# Editing a minibinder against a bacterial tRNA methyltransferase

The target is a bacterial tRNA (Mo5U34)-methyltransferase, or possibly one domain of it. Its site is a largely hydrophobic stretch of β-strands with charged residues around the rim. The 78-residue starting binder pairs its first strand with one of these strands and lays a helix across the neighboring ones.

Target sequence: MLATDHFCWSGEGWGTKAGFELARRALGSRVEDRDIDVFGLSPQSVGEFDIVLFLGVLYHMRDPLGALERAASVARELLIVETEVDLLWRRRPAAAFYPAGELNGDPTNWWGPNPAAVRAMLLCAGFARAEMVDLSPSLPFRLAKAAVRFAAKGASPFTTAQRARAVFHAYRSPCESE

Starting binder: GPIEVFVLQGEEGLSESQIEAIVKRLVRVVRRRHPGKKIRVVIREEDGVVDIEIYVSDPDDPSTEEVVLRIPLPRRRN

Computed backbone of the complex, before any changes:
């Protein structure tokens, strides 16, 4: 798992072609890739930021609530979380456990919380308010994906259709005035 | 003053709707920090990366334009 500071991002699968418009990427990049363990995040180790983006990380965490608490500790105003969600049919906070690569065949995926659980964990982490602002793909597309996966490898359509990716916004302040 | 942003990201790319949701929120933050300024959002995509740049300028004076936020985000490929 890789972390980036400010403007840069890292990962050896990126930047492989010279076809980029270099002007867009040359402006003001002053940040090197840093290997930062989520559980090493603190105001002392990285400082505090107006906005923290937490994208595609949560379901890799063995301790998702602890990871969100660490991200929260460095977010002054706003934490944006993007994650796989599961159990979309369940209204109460719940999370699927993936002991053997059940999410996309990747054994480093441990938990698939549902939206209620993500919102509840963000409130537990100390935010005053948390909301889901995006859920993708839509149900019709999830049903189409379920049919394809069933045909290709026998995957349960119910399991496939109840998973999605979502974006959540968590706010330190209960109001939008700053 | 610049908006300080920290990005933690995994290997997964973002869909167009997810990027839009993030950008809308970022613009709201920029507008709050730069009241009365003209805001311009530039989104460029190349090689699976979406580069989001947000500029502010004085109304009626494009020469004052400056970048106040630049974030590369991974785009989900099909």
């Amino acid at each position: 798992m890789l972390a980036t500071d400010h403007f840069c991002w890292s990962g050896e699968g990126w930047g492989t072609k010279a076809g980029f418009e270099l002007a867009r990427r040359a402006l003001g990049s002053r940040v090197e890739d840093r290997d930062i363990d989520v559980f090493g995040l603190s105001p002392q180790s990285v400082g505090e930021f107006d906005i923290v983006l937490f994208l595609g990380v949560l379901y890799h965490m063995r301790d998702p609530l602890g990871a969100l608490e660490r991200a929260a500790s460095v977010a002054r105003e706003l934490l944006i979380v993007e994650t796989e969600v599961d159990l979309l049919w369940r209204r109460r906070p719940a999370a699927a456990f993936y002991p053997a690569g059940e999410l996309n065949g990747d054994p480093t995926n441990w938990w698939g919380p549902n939206p209620a659980a993500v919102r509840a964990m963000l409130l537990c982490a100390g935010f005053a308010r948390a909301e889901m602002v995006d859920l993708s793909p839509s149900l019709p597309f999830r049903l189409a994906k379920a049919a394809v996966r069933f045909a290709a490898k026998g995957a349960s359509p119910f399991t496939t259709a109840q998973r999605a990716r979502a974006v959540f916004h968590a706010y330190r302040s209960p109001c939008e005035s700053e | 003053g610049p908006i300080e942003v920290f990005v933690l990201q995994g290997e997964e790319g973002l869909s167009e709707s997810q990027i839009e949701a993030i950008v809308k929120r970022l613009v709201r933050v920029v507008r709050r920090r730069h009241p009365g300024k003209k805001i311009r959002v530039v989104i460029r995509e190349e090689d699976g990366v979406v580069d989001i740049e947000i500029y502010v300028s004085d109304p009626d004076d494009p020469s004052t334009e400056e970048v106040v936020l630049r974030i590369p985000l991974p785009r989900r490929r099909n």

All structures here are computed, as is every verdict on whether binding goes up, goes down or holds. Substitutions are always in the binder, and target residues are marked as such.

## F6L + R33H + L69I

Binder F6 sits on the pairing strand against target L41, V46, F49 and V52, helix residue R33 forms a salt bridge with target D50, and L69 has no lasting contact. What do these substitutions do?

The modelled interface improves, making this the running best. L6 keeps the backbone hydrogen bonds and target F49 and V52, H33 hydrogen-bonds to target E77, and I69 grazes target I51. A compact leucine may seat the strand better, though the credit is shared.

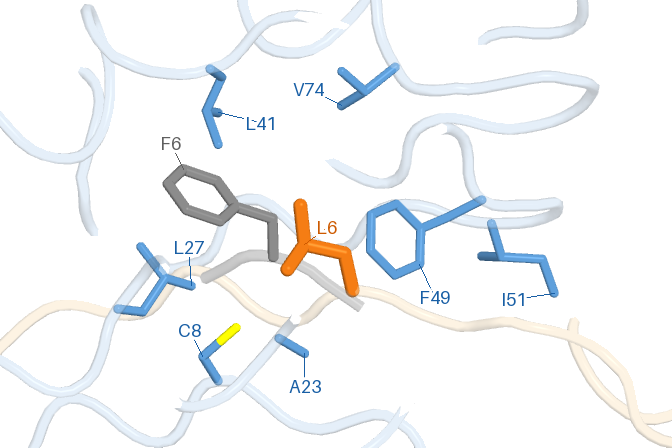
F6L beside target C8, F49 and I51, with the old side chain gray, the new one orange and target residues blue. These views use one predicted model apiece and draw its polar contacts as dashes; the discussion ignores those that don't recur across predictions.

## V7L + R25D + L26Y

Strand residue V7 touches target F7, W9 and L53. On the helix, R25 spans target L78, I80, H169 and Y171 and pairs with target E131, while L26 meets target I51. How does this trio fare?

Predicted affinity falls sharply. L7 and Y26 both contact target L53, and D25 loses the salt bridge. Extra bulk between strand and helix may displace the binder.

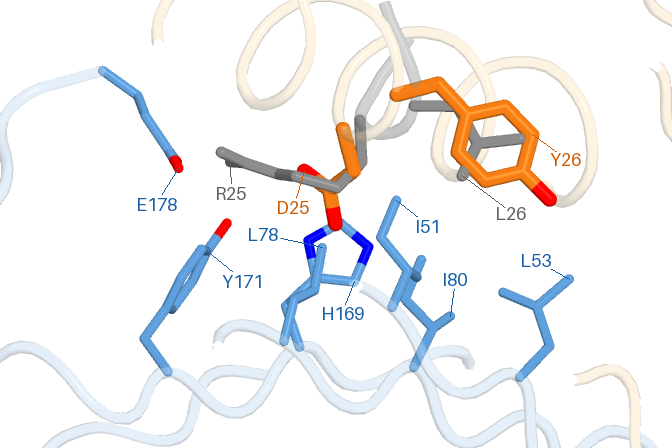
R25D and L26Y with target I51, L53, H169 and Y171.

## L6M + H33Y + L73N

L6 rests against target F49 and V52, H33 bonds to target E77, and L73 brushes target L53 and L55. What happens when all three change?

The calculation disfavors the design, which docks differently. M6 reaches target L41 and V46 and Y33 adds target D50, but polar N73 lets go, perhaps exposing a hydrophobic surface.

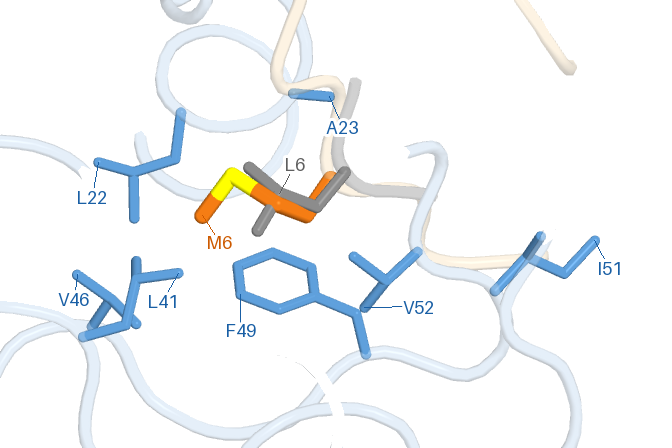
L6M with target L41, V46, F49 and V52.

## V7M + R28Y

V7 covers target L53, and helix residue R28 hydrogen-bonds to the backbone of target E178. Is there room for methionine and tyrosine?

The modelled interface deteriorates badly. The binder adopts another arrangement, with M7 against target L41, F49 and V52, and Y28 by target V31 and D33. M7 now occupies L6's former patch, suggesting disrupted strand pairing.

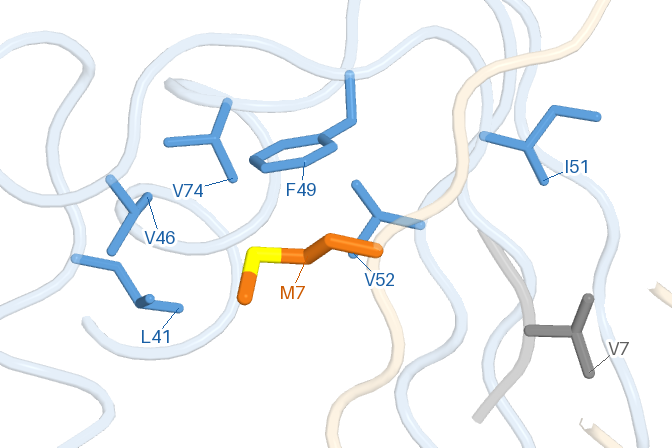
V7M with target L41, F49 and V52, the old binder overlaid on the new pose.

## R25E + R70A

R25 lies across target L78, I80, H169 and Y171, with a salt bridge to target E131; R70, on the fourth strand, has no stable partner. What does replacing both arginines do?

Predicted affinity rises, and this becomes the running best. E25 retains that patch and the hydrogen bond to target Y171, while A70 meets target L27. The salt bridge appears dispensable, but either substitution could drive the gain.

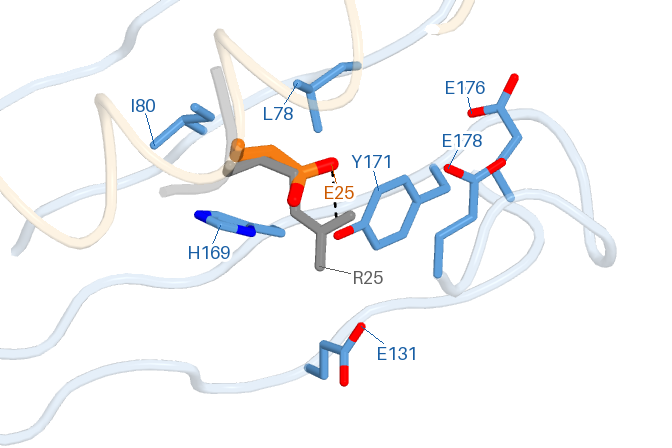
R25E with target L78, I80, E131, H169 and Y171.

## A21R + E25F

Helix residue A21 skims target V133 and H169, and E25 bonds to target Y171. How do larger side chains do here?

This pair is disfavored by the calculation. R21 gains a salt bridge to target D134, but binder S17 loses its bond there. F25 covers the same patch without hydrogen bonding, hinting that a polar tip matters.

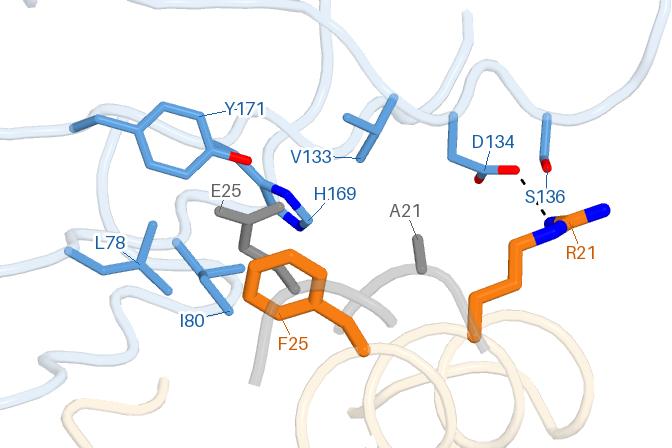
E25F and A21R with target D134, H169 and Y171.

## E4N + V7F + G10D

Along the pairing strand, E4 forms a salt bridge with target R76, V7 touches target L53, and G10, just beyond, bonds to the backbone of target L55. Can this segment take three substitutions?

Predicted affinity drops steeply. The backbone bonds survive, F7 spreads onto target W9 and L55, and D10 bonds to target H60. N4 gives up the salt bridge, a possible cost alongside crowding by F7.

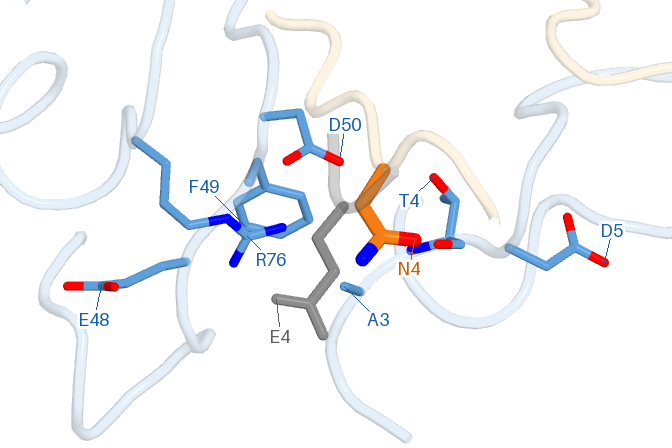
E4N with target F49, D50 and R76.

## L6W + Q18W

L6 contacts target F49 and V52, while helix residue Q18 bonds to target E82 and touches target V167. What about tryptophan at both?

The result is a much poorer modelled interface. W6 reaches target I36, L41 and V46 but leaves V52, and W18 loses the hydrogen bond. The rings may be too big for close seating.

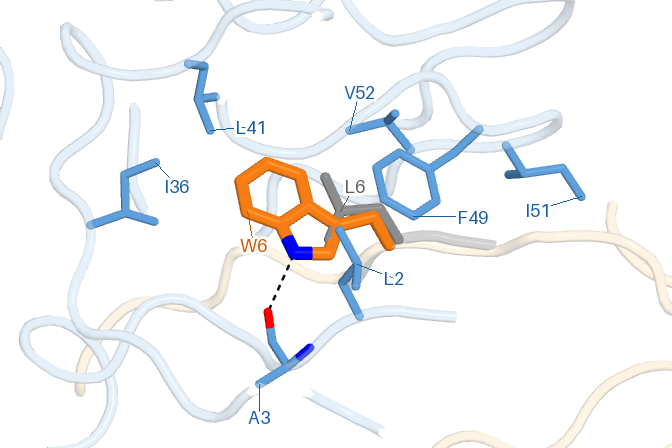
L6W with target I36, L41, F49 and V52.

## E4P + L8P + A70R

E4 and L8 pair with the target backbone between D50 and L55, and A70 touches target L27. What follows from two prolines and a restored arginine?

The calculation strongly disfavors them and cannot place the binder reliably. Proline lacks a backbone NH and fits poorly within β-strands, so broken pairing is the likely cause.

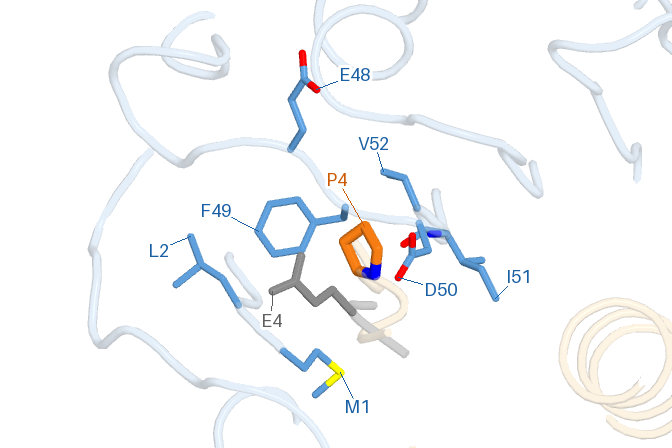
E4P with target F49, D50 and I51, the variant overlaid on the earlier pose.

## P2T + E25S + V49Y

Binder P2 and V49 have no persistent contacts, whereas E25 covers target L78, I80, H169 and Y171. How does this combination do?

Predicted affinity falls a long way. T2 and Y49 make only glancing contact, and S25 holds just a hydrogen bond to target H169. Serine is probably too short to cover the patch.

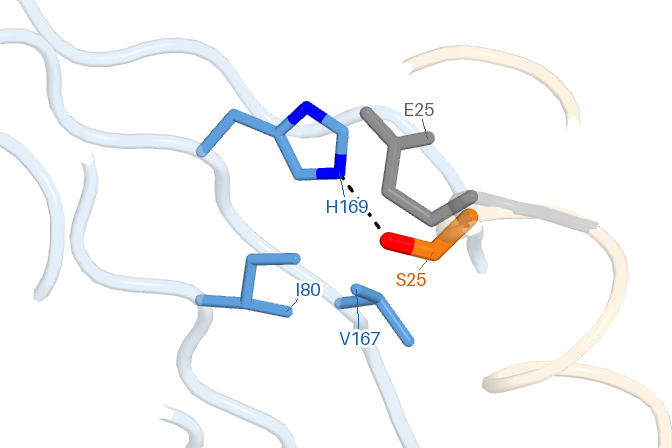
E25S with target I80, V167 and H169, the old binder overlaid on the new pose.

## L14Q + S17A + R32F

Loop residue L14 touches target E82; on the helix, S17 bonds to target D134 and S136, and R32 pairs with target E77. What if their polarities are swapped?

The modelled interface deteriorates. Q14 adds target L55, but A17 cannot make side-chain hydrogen bonds and F32 loses contact. The acidic rim seems to prefer polar partners.

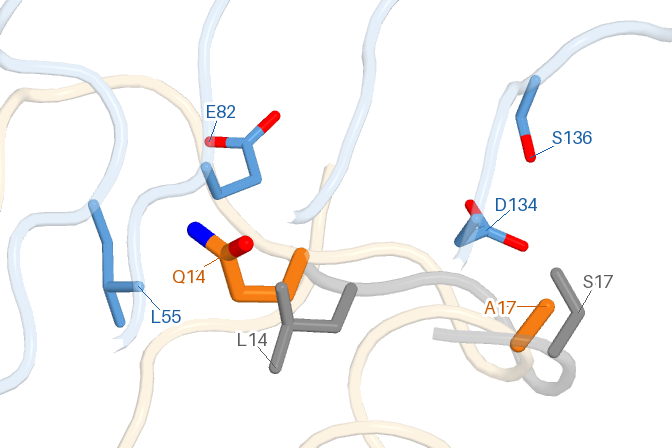
L14Q and S17A with target L55, E82, D134 and S136.

## L6M + V29A + R32K

L6 sits by target F49 and V52, helix residue V29 meets target I51, and R32 pairs with target E77. Do conservative substitutions matter?

Here predicted affinity falls. M6 again extends to target L41 and V46, while A29 and K32 hardly reach their partners. A looser helix end may be responsible.

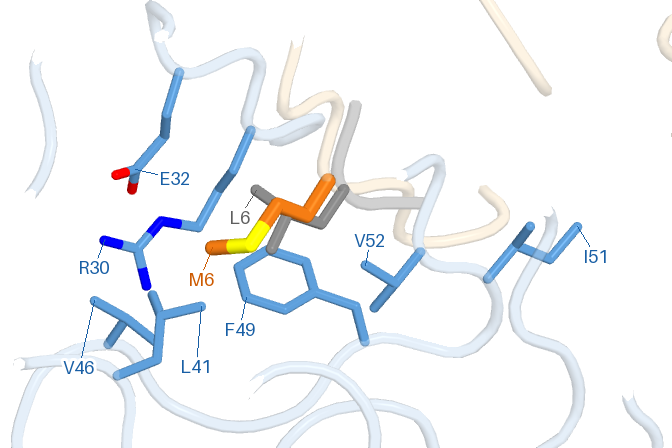
L6M with target L41, V46, F49 and V52.

## V7I + Q9E + R28S

V7 contacts target L53, its strand neighbor Q9 grazes target L55 and V57, and R28 is now free. What do these three bring?

The modelled interface is essentially unchanged, and the running best stands. I7 keeps target L53 and adds a backbone bond to target L27, while E9 and S28 remain peripheral. Isoleucine is β-branched like valine, which may explain why it is tolerated.

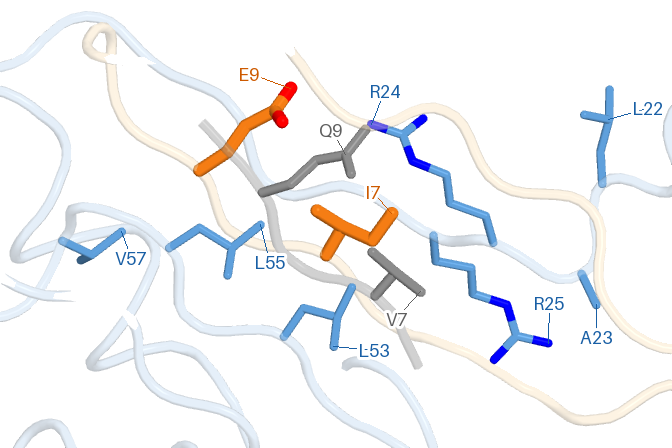
V7I and Q9E with target L53, L55 and V57.

## I3Y + R28M + V68I

I3, just before the pairing strand, touches target D50 and I51; R28 and loop residue V68 lack lasting contacts. How does this set perform?

The calculation disfavors it. M28 and I68 find no partner, Y3 and binder V29 both lose target I51, and E25 slips off target L78 and Y171. Tyrosine may be nudging the helix away.

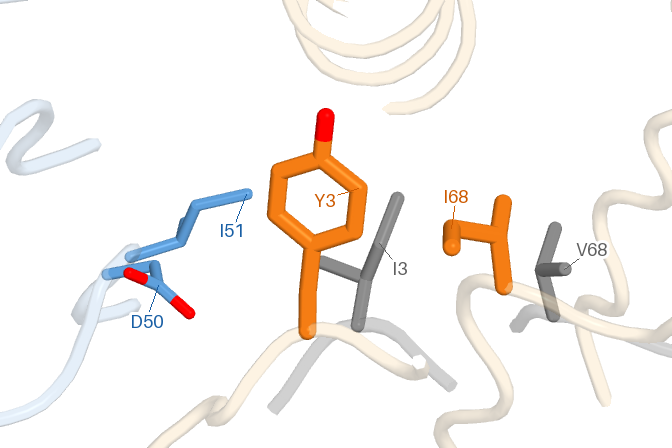
I3Y and V68I with target D50 and I51.

## Q18A + A21S + P72S

Q18 bonds to target E82, A21 skims target V133 and H169, and P72, on the fourth strand, has no regular contact. What do alanine and two serines do?

Predicted affinity rises, giving a new running best. All three touch the target only lightly, but binder L14 and I22 now reach target L55, with I22 leaving target I80. A smaller residue at 18 may let the helix settle, though no design isolates it.

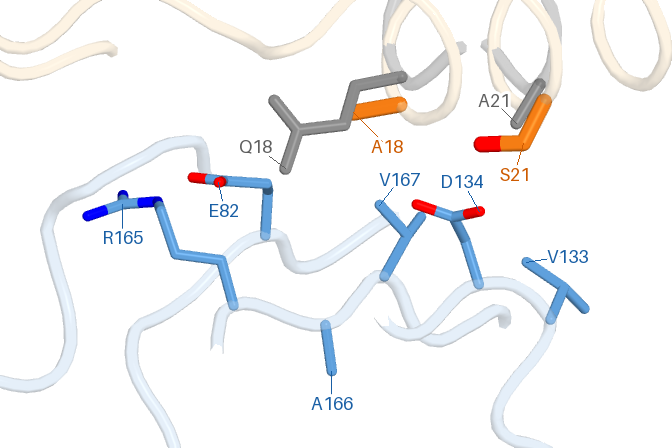
Q18A and A21S with target E82, V133, D134 and V167.

## E4D + L14F + S17N

E4 pairs with target R76, L14 contacts target L55 and E82, and S17 bonds to target D134. Are related side chains interchangeable here?

The modelled interface worsens. D4 keeps the same partners, but F14 loses target L55 and N17 switches to target S136. Those two changes are the likelier causes.

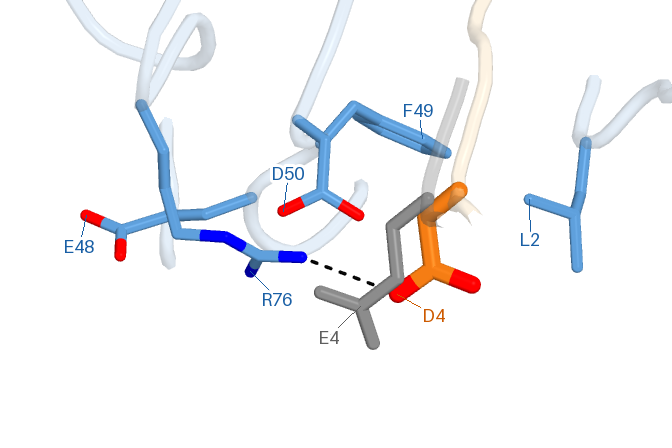
E4D with target F49, D50 and R76, the old binder overlaid on the new pose.

## E25D + I69A

E25 spans target L78, I80, H169 and Y171, and I69 brushes target W14. What does shortening both do?

Down goes predicted affinity. A69 loses contact, and D25 bonds to target H169 but no longer touches I80 or Y171. The same charge with less reach seems insufficient.

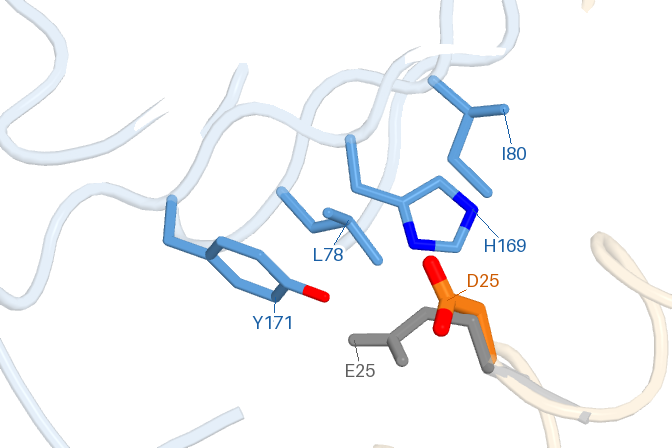
E25D with target L78, I80, H169 and Y171, the old binder overlaid on the new pose.

## What this target wants

The best design overall carries F6L + Q18A + A21S + R25E + R33H + L69I + R70A + P72S. Its interface is confidently modelled, and its predicted affinity is far above the starting binder's.

Final binder: GPIEVLVLQGEEGLSESAIESIVKELVRVVRRHHPGKKIRVVIREEDGVVDIEIYVSDPDDPSTEEVVIAISLPRRRN

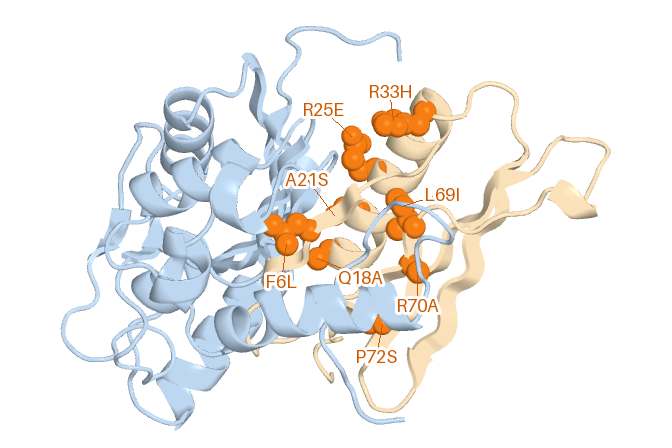
The final complex, with the target pale blue, the binder pale orange and side chains that differ from the start as orange spheres.

Because substitutions came in groups, preferences at single positions are inferences. The predictions favor unbroken backbone pairing from binder positions 4, 6, 8 and 10 to target D50–L55. Along that strand, they favor an acid at 4 for target R76, leucine at 6, and valine or isoleucine at 7. Aliphatic side chains at 3, 14, 22, 26 and 29 cover target I51 and L55.

On the helix, they favor serine at 17 for target D134, small residues at 18 and 21, and glutamate at 25, long enough to cover target I80 and bond to Y171. Arginine at 32 and histidine at 33 suit the acidic rim at target E176 and E77.

The calculation disfavors designs with prolines in the pairing strand, newly introduced aromatics along the interface, or shortened side chains at 25 and 29.